# A nanobody on the helical face of an antirestriction protein

The surface covered by this nanobody belongs to an antirestriction protein from an uncultured Hyphomonas species. It is mostly helical, with contributions from a strand and loops, and it mixes hydrophobic side chains with polar and charged ones.

Target sequence: METSIITKTRVQEAERLGFLPRQAGADYLRFESLVFHIMDKASPDYSGGYWDFCSLSNGGFFIAPASDDRFTMHWDLNYFEGEMSAEAAGIAVCLLVLGNLSFESANPQHMAEKFYALREFAADHAEASAIFGFID

Starting nanobody sequence: QVQLQESGGGLVQPGGSLRLSCAASGSLSEYNVMGWYRQAPGKQREPVAISVSNGITLYAEPVKGRFTISRDNAQNKVYLQMNSLKPEDTAVYYCWLFTLDTLGNSWGQGTQVTVSS

Modelled complex:
């Protein structure tokens, strides 16, 4: 039986500057801004801080708070309430933003490809139920 | 839908300054992300500066240190102060607004900035 596992790699400090332009394309500033905004509004536990950038072996990516804390997450549009690790919260917020940008951005098809690549990784995540509940 | 109207564009010499203004038709709040995009002829529209609700501002690399975004929620306006202007800053500048409650994007009609001798 042949298995295919999507692996994540944390981006090293030296490689961070160009990462988001390469991954998110021309709208990378909007991507980053919306991720920070949504995380700030979705979680009373979030107070800013450093974010890890992660690449995925299937060509996807995400960013997430660099924290061992768990975050209470609220999303009024679908009445979601739940708790997530920093990684799961980052994945959830990134999926929401990539989904939004796949409808209205400089390169919607690129954003859709990134959305589905991250979604594939999230489907096997230990917190998949919370992630998909948040973005539903 | 919030409507946006830009003003303050014009012709300016290299090294000069301009201040762009964007008036919003509705009340601005902590639930809005606002920013400025620009589009030069034959190029894609690109983000320039974005103001996030919690005081965070983000700038595209070519404008860092020269451009400053600010907002005045009481006047329902956002501003872009552009200093040390260069010919490559020549573009139509668009105001952009994101509304969290709808996940919606609103765009102004644009204002021309031309930096030329």
């Amino acid at each position: 039986m042949e298995t295919s596992i999507i692996t994540k790699t944390r981006v090293q400090e030296a490689e961070r500057l160009g990462f988001l332009p390469r991954q998110a394309g021309a709208d990378y500033l909007r991507f980053e801004s919306l991720v920070f905004h949504i995380m700030d509004k979705a979680s009373p536990d979030y107070s800013g801080g450093y974010w890890d950038f992660c690449s995925l072996s299937n060509g996807g990516f995400f960013i997430a708070p660099a924290s061992d804390d768990r975050f209470t997450m609220h999303w009024d549009l679908n009445y979601f309430e739940g708790e997530m690790s920093a990684e799961a919260a980052g994945i959830a917020v990134c999926l929401l933003v990539l989904g939004n940008l796949s409808f209205e951005s400089a390169n919607p098809q690129h954003m859709a490809e990134k959305f589905y690549a991250l979604r594939e990784f999230a489907a096997d995540h230990a917190e998949a139920s919370a992630i998909f509940g948040f973005i539903d | 839908q919030v409507q946006l109207q830009e003003s303050g564009g014009g012709l300016v010499q290299p090294g000069g300054s301009l201040r762009l203004s964007c008036a919003a038709s509705g009340s601005l709040s902590e639930y809005n992300v606002m920013g400025w995009y620009r589009q030069a002829p034959g190029k894609q529209r690109e983000p320039v500066a974005i103001s996030v609700s919690n005081g965070i501002t983000l700038y595209a690399e070519p404008v860092k240190g020269r451009f400053t975004i600010s907002r005045d929620n009481a006047q329902n306006k956002v501003y872009l102060q552009m200093n040390s202007l260069k010919p490559e800053d020549t573009a139509v500048y668009y105001c952009w607004l994101f509304t969290l409650d709808t996940l919606g994007n609103s765009w102004g009609q644009g204002t021309q900035v031309t930096v030329s001798s």

The 117-residue binder meets this surface with its framework and all three complementarity-determining loops (CDR1, CDR2 and CDR3). Each step alters the best design so far, called the incumbent, and is judged against it. All structures and shifts in binding described here are computed predictions, not measurements.

## 1. I50L and Y59L

In CDR2, Ile50 rests against the target's Leu29, Arg30 and Ser33, while Tyr59 only grazes Leu29. Making both leucine is predicted to destabilize the complex greatly. The variant cannot be placed reliably on the target, so its contacts are unknown. Isoleucine's branching may matter to the fit, though the two changes cannot be separated.

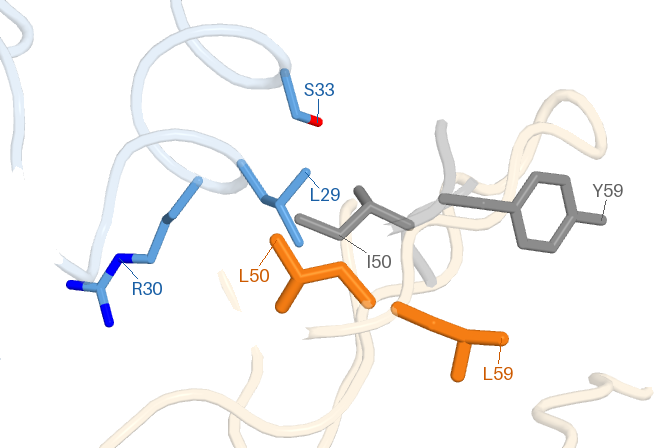
I50L and Y59L, with old side chains in gray, new ones in orange, and target Leu29, Arg30 and Ser33 in blue. In every panel, a dashed line is a polar contact in that particular model; the text goes by what most predictions agree on, which may be fewer bonds.

## 2. W96Q

Trp96 of CDR3 lies against the target's Arg30 and Leu34. Glutamine here brings a large predicted destabilization, and no dependable binding arrangement emerges. The broad indole ring probably gives the arginine and leucine a surface that a smaller, polar amide cannot supply.

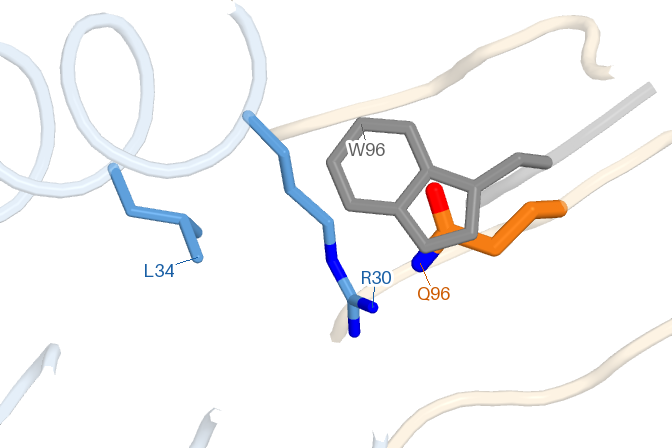
W96Q beside target Arg30 and Leu34.

## 3. S29T and L103M

Ser29 in CDR1 has no lasting contact with the target. Leu103 in CDR3 touches target Trp75 and Leu77 and makes a backbone hydrogen bond to Asn100. Together the changes are predicted to stabilize the complex, and both enter the incumbent.

Met103 keeps the backbone bond and settles against target Ile38 and Asn100. Binder Leu100 also reaches Ile38, and binder Asn105 gains a hydrogen bond to target Glu104. Since Thr29 remains unengaged, the flexible methionine is the likelier contributor, although it is not tested alone.

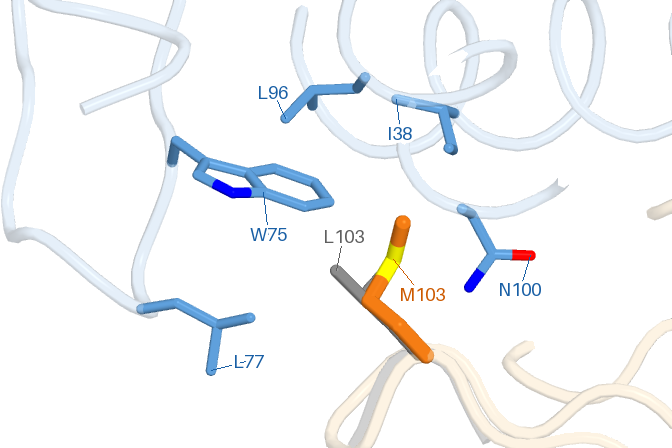
L103M among target Ile38, Trp75, Leu77, Leu96 and Asn100.

## 4. V33L and L100Y

Val33 of CDR1 contacts target Leu34 and His37, and Leu100 of CDR3 contacts target Ile38, Lys41 and Trp75. Enlarging both is predicted to destabilize the complex, so the incumbent stands. Leu33 adds target Ser33 to its neighbors, but Tyr100 loses Ile38. The rigid ring may fit this site less well than leucine does.

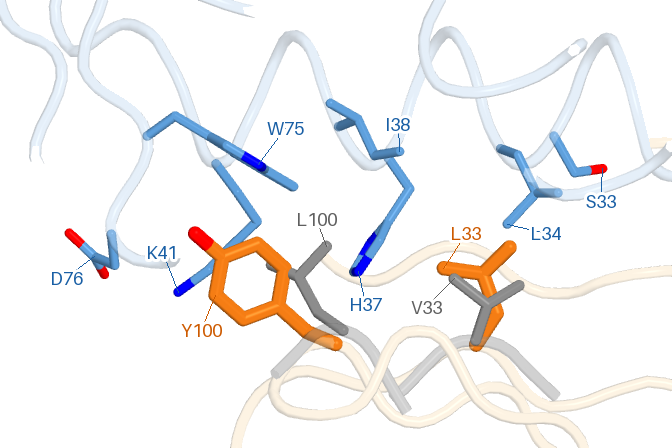
L100Y and V33L near target Ser33, Leu34, His37, Ile38, Lys41 and Trp75.

## 5. N105D

Asn105 in CDR3 hydrogen-bonds to both Arg30 and Glu104 of the target. Aspartate, nearly identical in shape, is predicted to destabilize the complex severely. It forms a salt bridge with Arg30 but puts a negative charge beside Glu104, and the framework loses two hydrogen bonds, from Tyr37 to target Arg30 and from Trp107 to target Glu104. A neutral amide can apparently serve two oppositely charged neighbors, whereas a carboxylate suits only one.

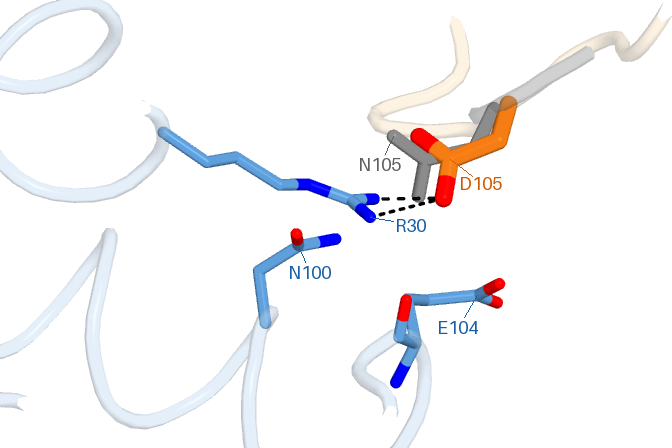
N105D with target Arg30, Asn100 and Glu104.

## 6. Y59F

This change removes the hydroxyl from binder Tyr59, which just brushes target Leu29. Predicted stability is essentially unchanged, and the incumbent keeps its tyrosine. Phenylalanine makes the same glancing contact, suggesting that the hydroxyl contributes little.

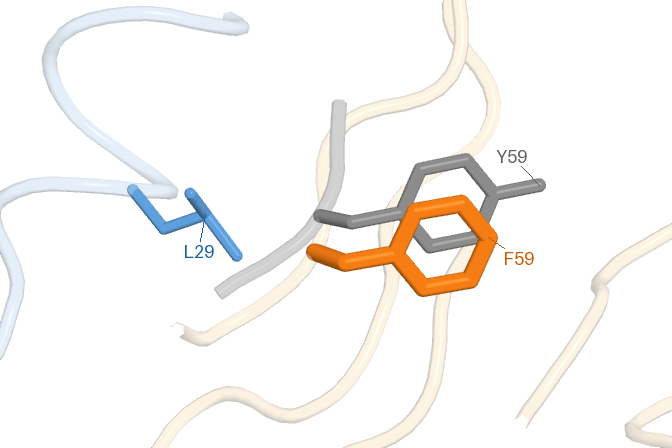
Y59F next to target Leu29.

## 7. Y59S and F98Y

Tyr59, at the fringe near target Leu29, becomes serine, while CDR3's Phe98, which lies on target Leu34 and His37, gains a hydroxyl. The pair is predicted to destabilize the complex. Tyr98 trades His37 for target Asn100. Although binder Leu100 picks up His37, binder Tyr31 loses its backbone bond to that histidine, and Met103 leaves target Ile38. The hydroxyl may redirect the ring, but losing the aromatic group at 59 could also contribute.

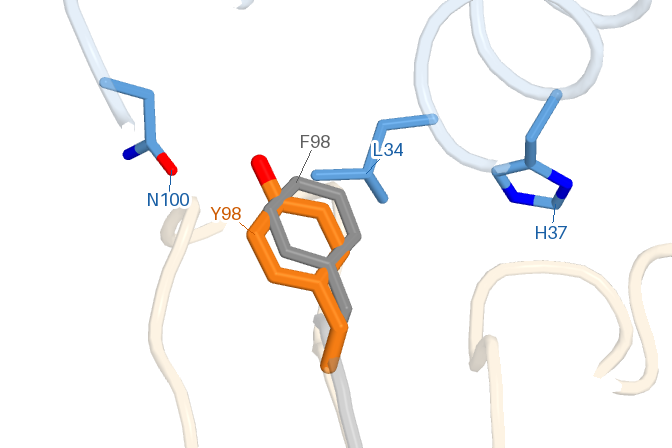
F98Y with target Leu34, His37 and Asn100.

## 8. F98M and L100I

Within CDR3, Phe98 covers target Leu34 and His37, and Leu100 covers target Ile38, Lys41 and Trp75. Strong destabilization is predicted for this double change. Met98 retains only Leu34, while Ile100 adds His37. Binder Ser53 gains a backbone bond to His37 as Tyr31 loses one, and Met103 again parts from Ile38. Methionine may be a poor substitute for a flat ring, though isoleucine could share the cost.

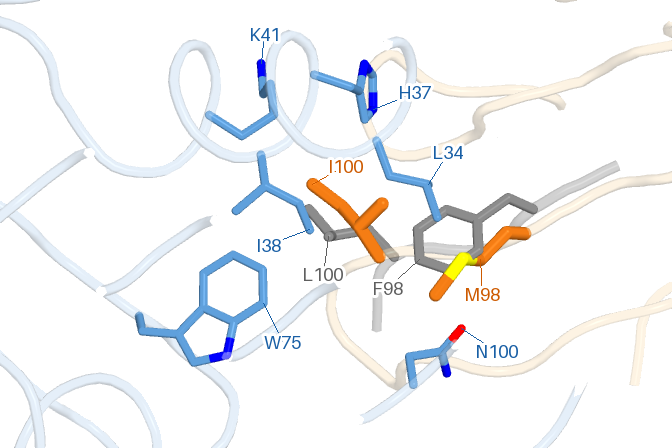
L100I and F98M among target Leu34, His37, Ile38, Lys41 and Trp75.

## 9. I50K and L100T

Binder Ile50 adjoins target Leu29, Arg30 and Ser33, and binder Leu100 adjoins target Ile38, Lys41 and Trp75. Their polar replacements are predicted to destabilize the complex sharply, leaving the nanobody's placement uncertain. Lysine would bring positive charge near Arg30, and threonine would offer less hydrophobic surface. Either could be responsible.

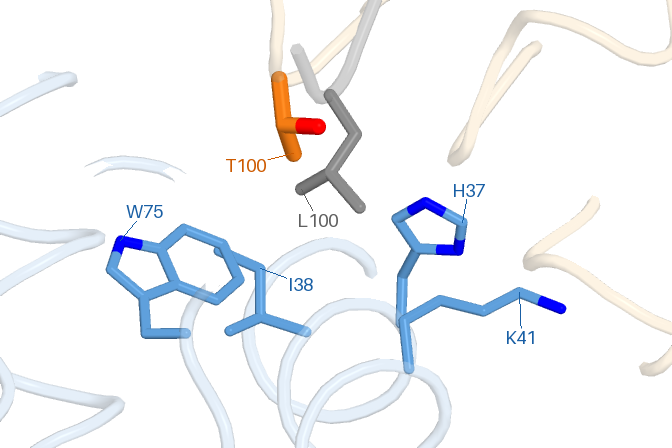
L100T, with the variant superimposed on the earlier design's pose, near target His37, Ile38, Lys41 and Trp75.

## 10. L100W

Here binder Leu100 changes alone, in its site between target Ile38, Lys41 and Trp75. The complex is predicted to be far less stable with tryptophan. The indole keeps those partners and adds His37, while binder Trp107 loses its hydrogen bond to target Glu104. These contacts hardly explain so large a penalty; crowding is one possibility.

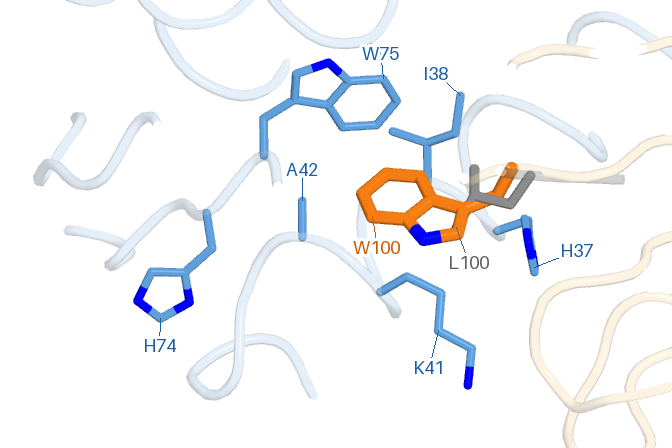
L100W amid target His37, Ile38, Lys41 and Trp75.

## 11. S53R and N54Y

In CDR2, Ser53 hydrogen-bonds to target His37, and Asn54 to target Asp40. Exchanging them for bulky residues is predicted to destabilize the complex greatly. Arg53 forms a salt bridge with Asp40, but both original bonds disappear and Tyr54 finds no steady partner. Binder Asn105 also switches its bond from target Glu104 to Asn100. The new ion pair seemingly cannot replace what the short polar side chains provide.

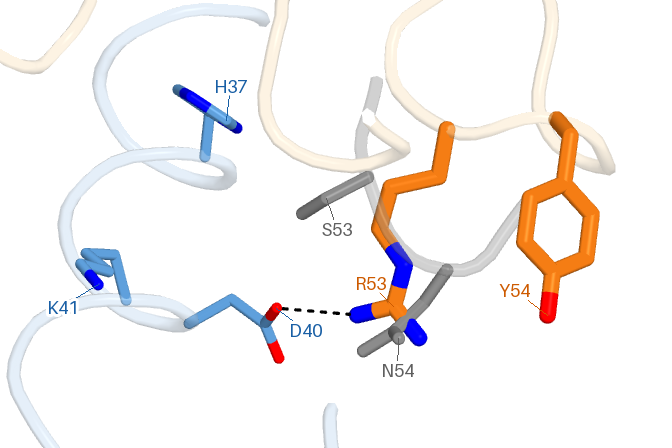
S53R and N54Y with target His37, Asp40 and Lys41.

## 12. E30L

Glu30 of CDR1 lies along target Lys41 and forms a salt bridge with it. Leucine is predicted to destabilize the complex. It makes no persistent contact, and binder Val33 and Trp107 lose their respective links to target Leu34 and Glu104. Loss of the charge pair is the simplest explanation.

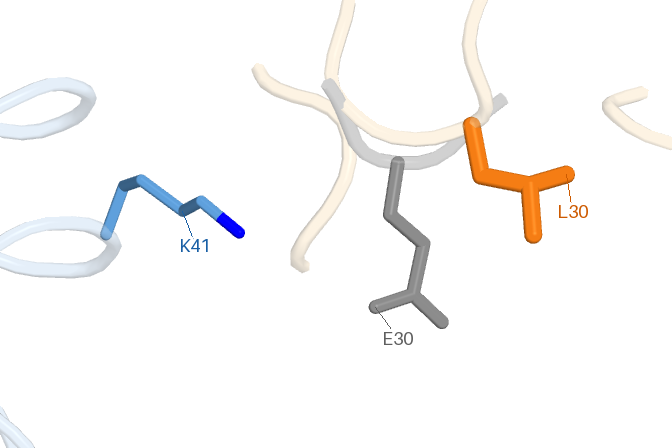
E30L near target Lys41.

## 13. S53V and L58Y

Binder Ser53 bonds to target His37, while Leu58, further along CDR2, touches target Leu29, Glu32 and Phe36. The prediction for this pair is a less stable complex. Val53 disengages, and Tyr58 exchanges Glu32 for target Ser33. Binder Val52 loses that serine, and Phe98 loses His37. The missing serine hydroxyl, the larger ring at 58, or both may unsettle the loop.

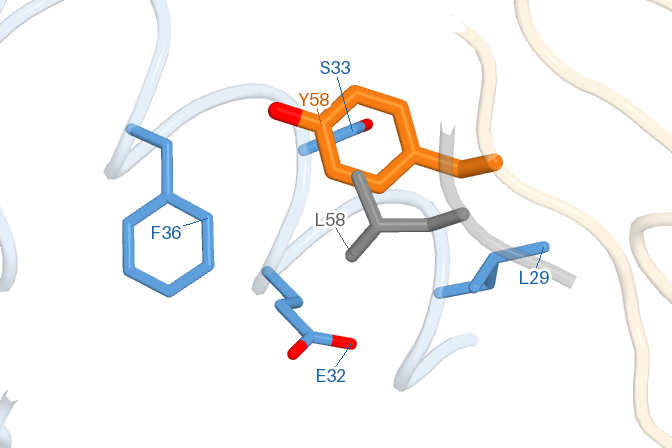
L58Y beside target Leu29, Glu32, Ser33 and Phe36.

## 14. E30D and N105F

Binder Glu30 pairs with target Lys41, and binder Asn105 bridges target Arg30 and Glu104. Changing both is predicted to destabilize the complex. Asp30 only skims target His37 and Lys41. Phe105 spreads over target Arg30, Leu34, Leu101 and Glu104 but lacks the amide's hydrogen bonds, and binder Tyr37 loses its bond to Arg30. Broader packing may not repay the lost polar interactions.

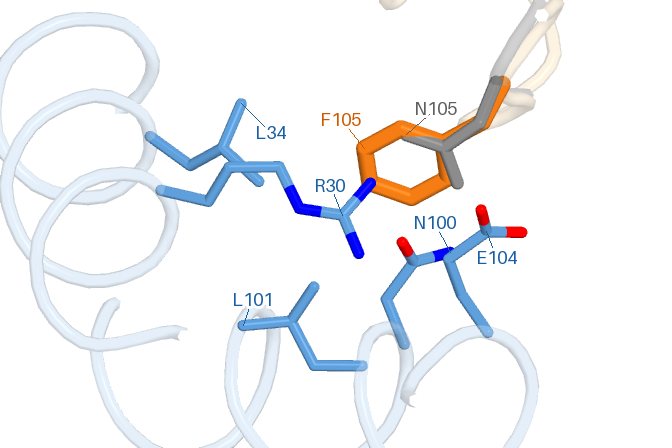
N105F among target Arg30, Leu34, Asn100, Leu101 and Glu104.

## 15. V52S and S53R

Val52 of CDR2 sits against target Ser33 and His37, and its neighbor Ser53 bonds to the same histidine. These changes carry a large predicted loss of stability. Ser52 hydrogen-bonds to His37 but gives up Ser33, and Arg53 has no regular partner. Contacts shift elsewhere too, with binder Tyr31 and Phe98 losing His37 and Leu100 gaining it. Disturbance around this histidine is a plausible cause.

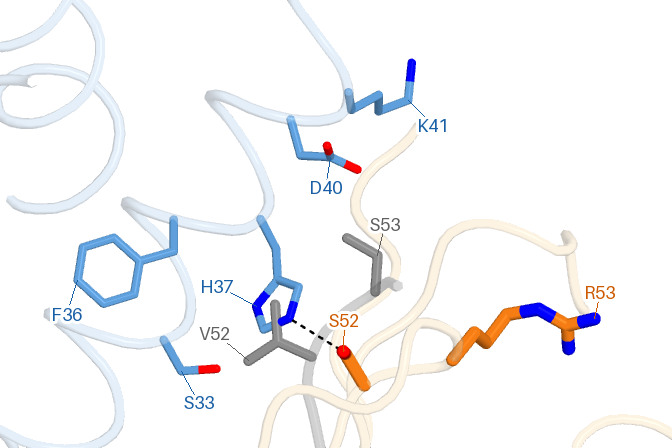
V52S and S53R near target Ser33, Phe36, His37, Asp40 and Lys41.

## 16. E30D and V52I

Binder Glu30, the partner of target Lys41, is shortened by a carbon, and binder Val52, on target Ser33 and His37, is lengthened by one. The combination is predicted to stabilize the complex and becomes the incumbent.

Ile52 keeps valine's contacts and extends to target Phe36, while Asp30 holds the salt bridge, unlike in step 14. Framework Pro47 gains target Asp27, although binder Phe98 loses His37 and Asn105 loses its bond to target Glu104. The added hydrophobic reach may explain the gain, but neither change is isolated.

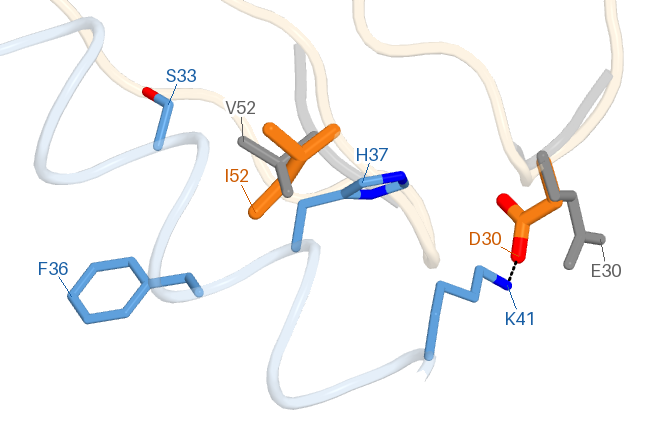
V52I and E30D with target Ser33, Phe36, His37 and Lys41.

## 17. F98W

In the incumbent, Phe98 of CDR3 touches only target Leu34. Tryptophan is predicted to stabilize the complex, and it is retained. Its ring spans target Leu34, His37 and Ile38 and hydrogen-bonds to Asn100. Binder Asn105 regains its bond to target Glu104, while Leu100 and Met103 give up Ile38 and Met103 also leaves target Trp75. The indole probably suits this site because it combines a wide nonpolar face with a hydrogen-bond donor.

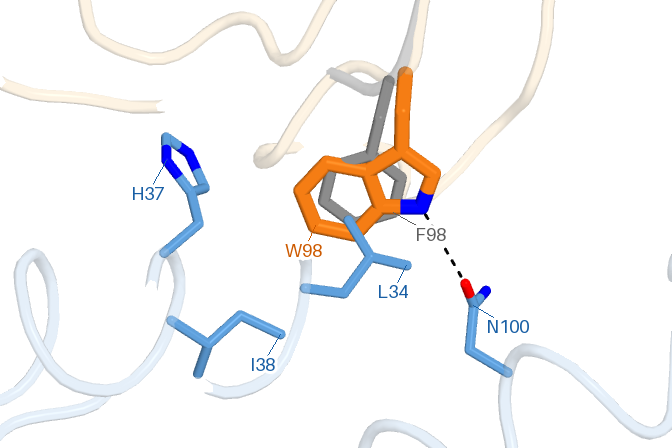
F98W with target Leu34, His37, Ile38 and Asn100.

## The resulting design

The best design comes from step 17 and carries S29T, E30D, V52I, F98W and L103M. Its modelled interface is confidently placed, and the complex is predicted to be far more stable than the starting one.

Final nanobody sequence: QVQLQESGGGLVQPGGSLRLSCAASGSLTDYNVMGWYRQAPGKQREPVAISISNGITLYAEPVKGRFTISRDNAQNKVYLQMNSLKPEDTAVYYCWLWTLDTMGNSWGQGTQVTVSS

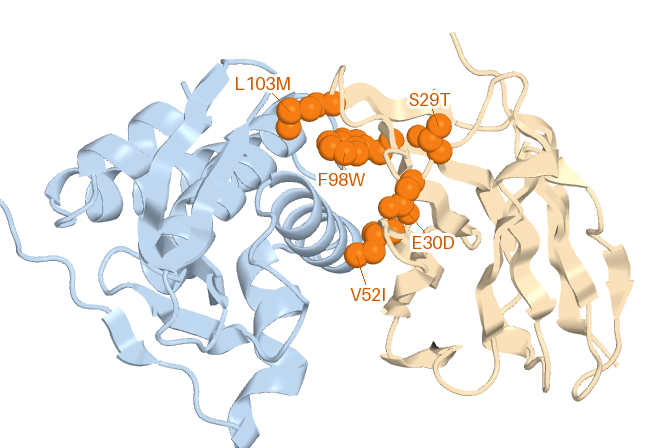
The whole final complex, with the target in pale blue, the binder in pale orange, and side chains that differ from the start as orange spheres.

## What this target asks of a binder

The predictions favor closely fitted hydrophobic side chains along the target helix from Leu29 to Ile38. The binder supplies isoleucines at 50 and 52, leucine at 58, and tryptophans at 96 and 98, with single changes supporting both tryptophans. Binder Leu100 and Met103 extend this cover toward target Trp75, Leu77 and Leu96.

Around that core, they favor an acid at binder position 30 for target Lys41, small polar residues at 53 and 54 for target His37 and Asp40, and a neutral amide at 105 beside target Glu104. The hydroxyl of binder Tyr59 appears dispensable.

The clearest predicted penalties come from glutamine at binder position 96, tryptophan at 100, negative charge at 105, and removal of the acid at 30. Lysine at 50 and arginine at 53 also look unfavorable, though both appear only in paired changes. On this surface, the predictions disfavor a new salt bridge made at the expense of well-placed hydrogen bonds.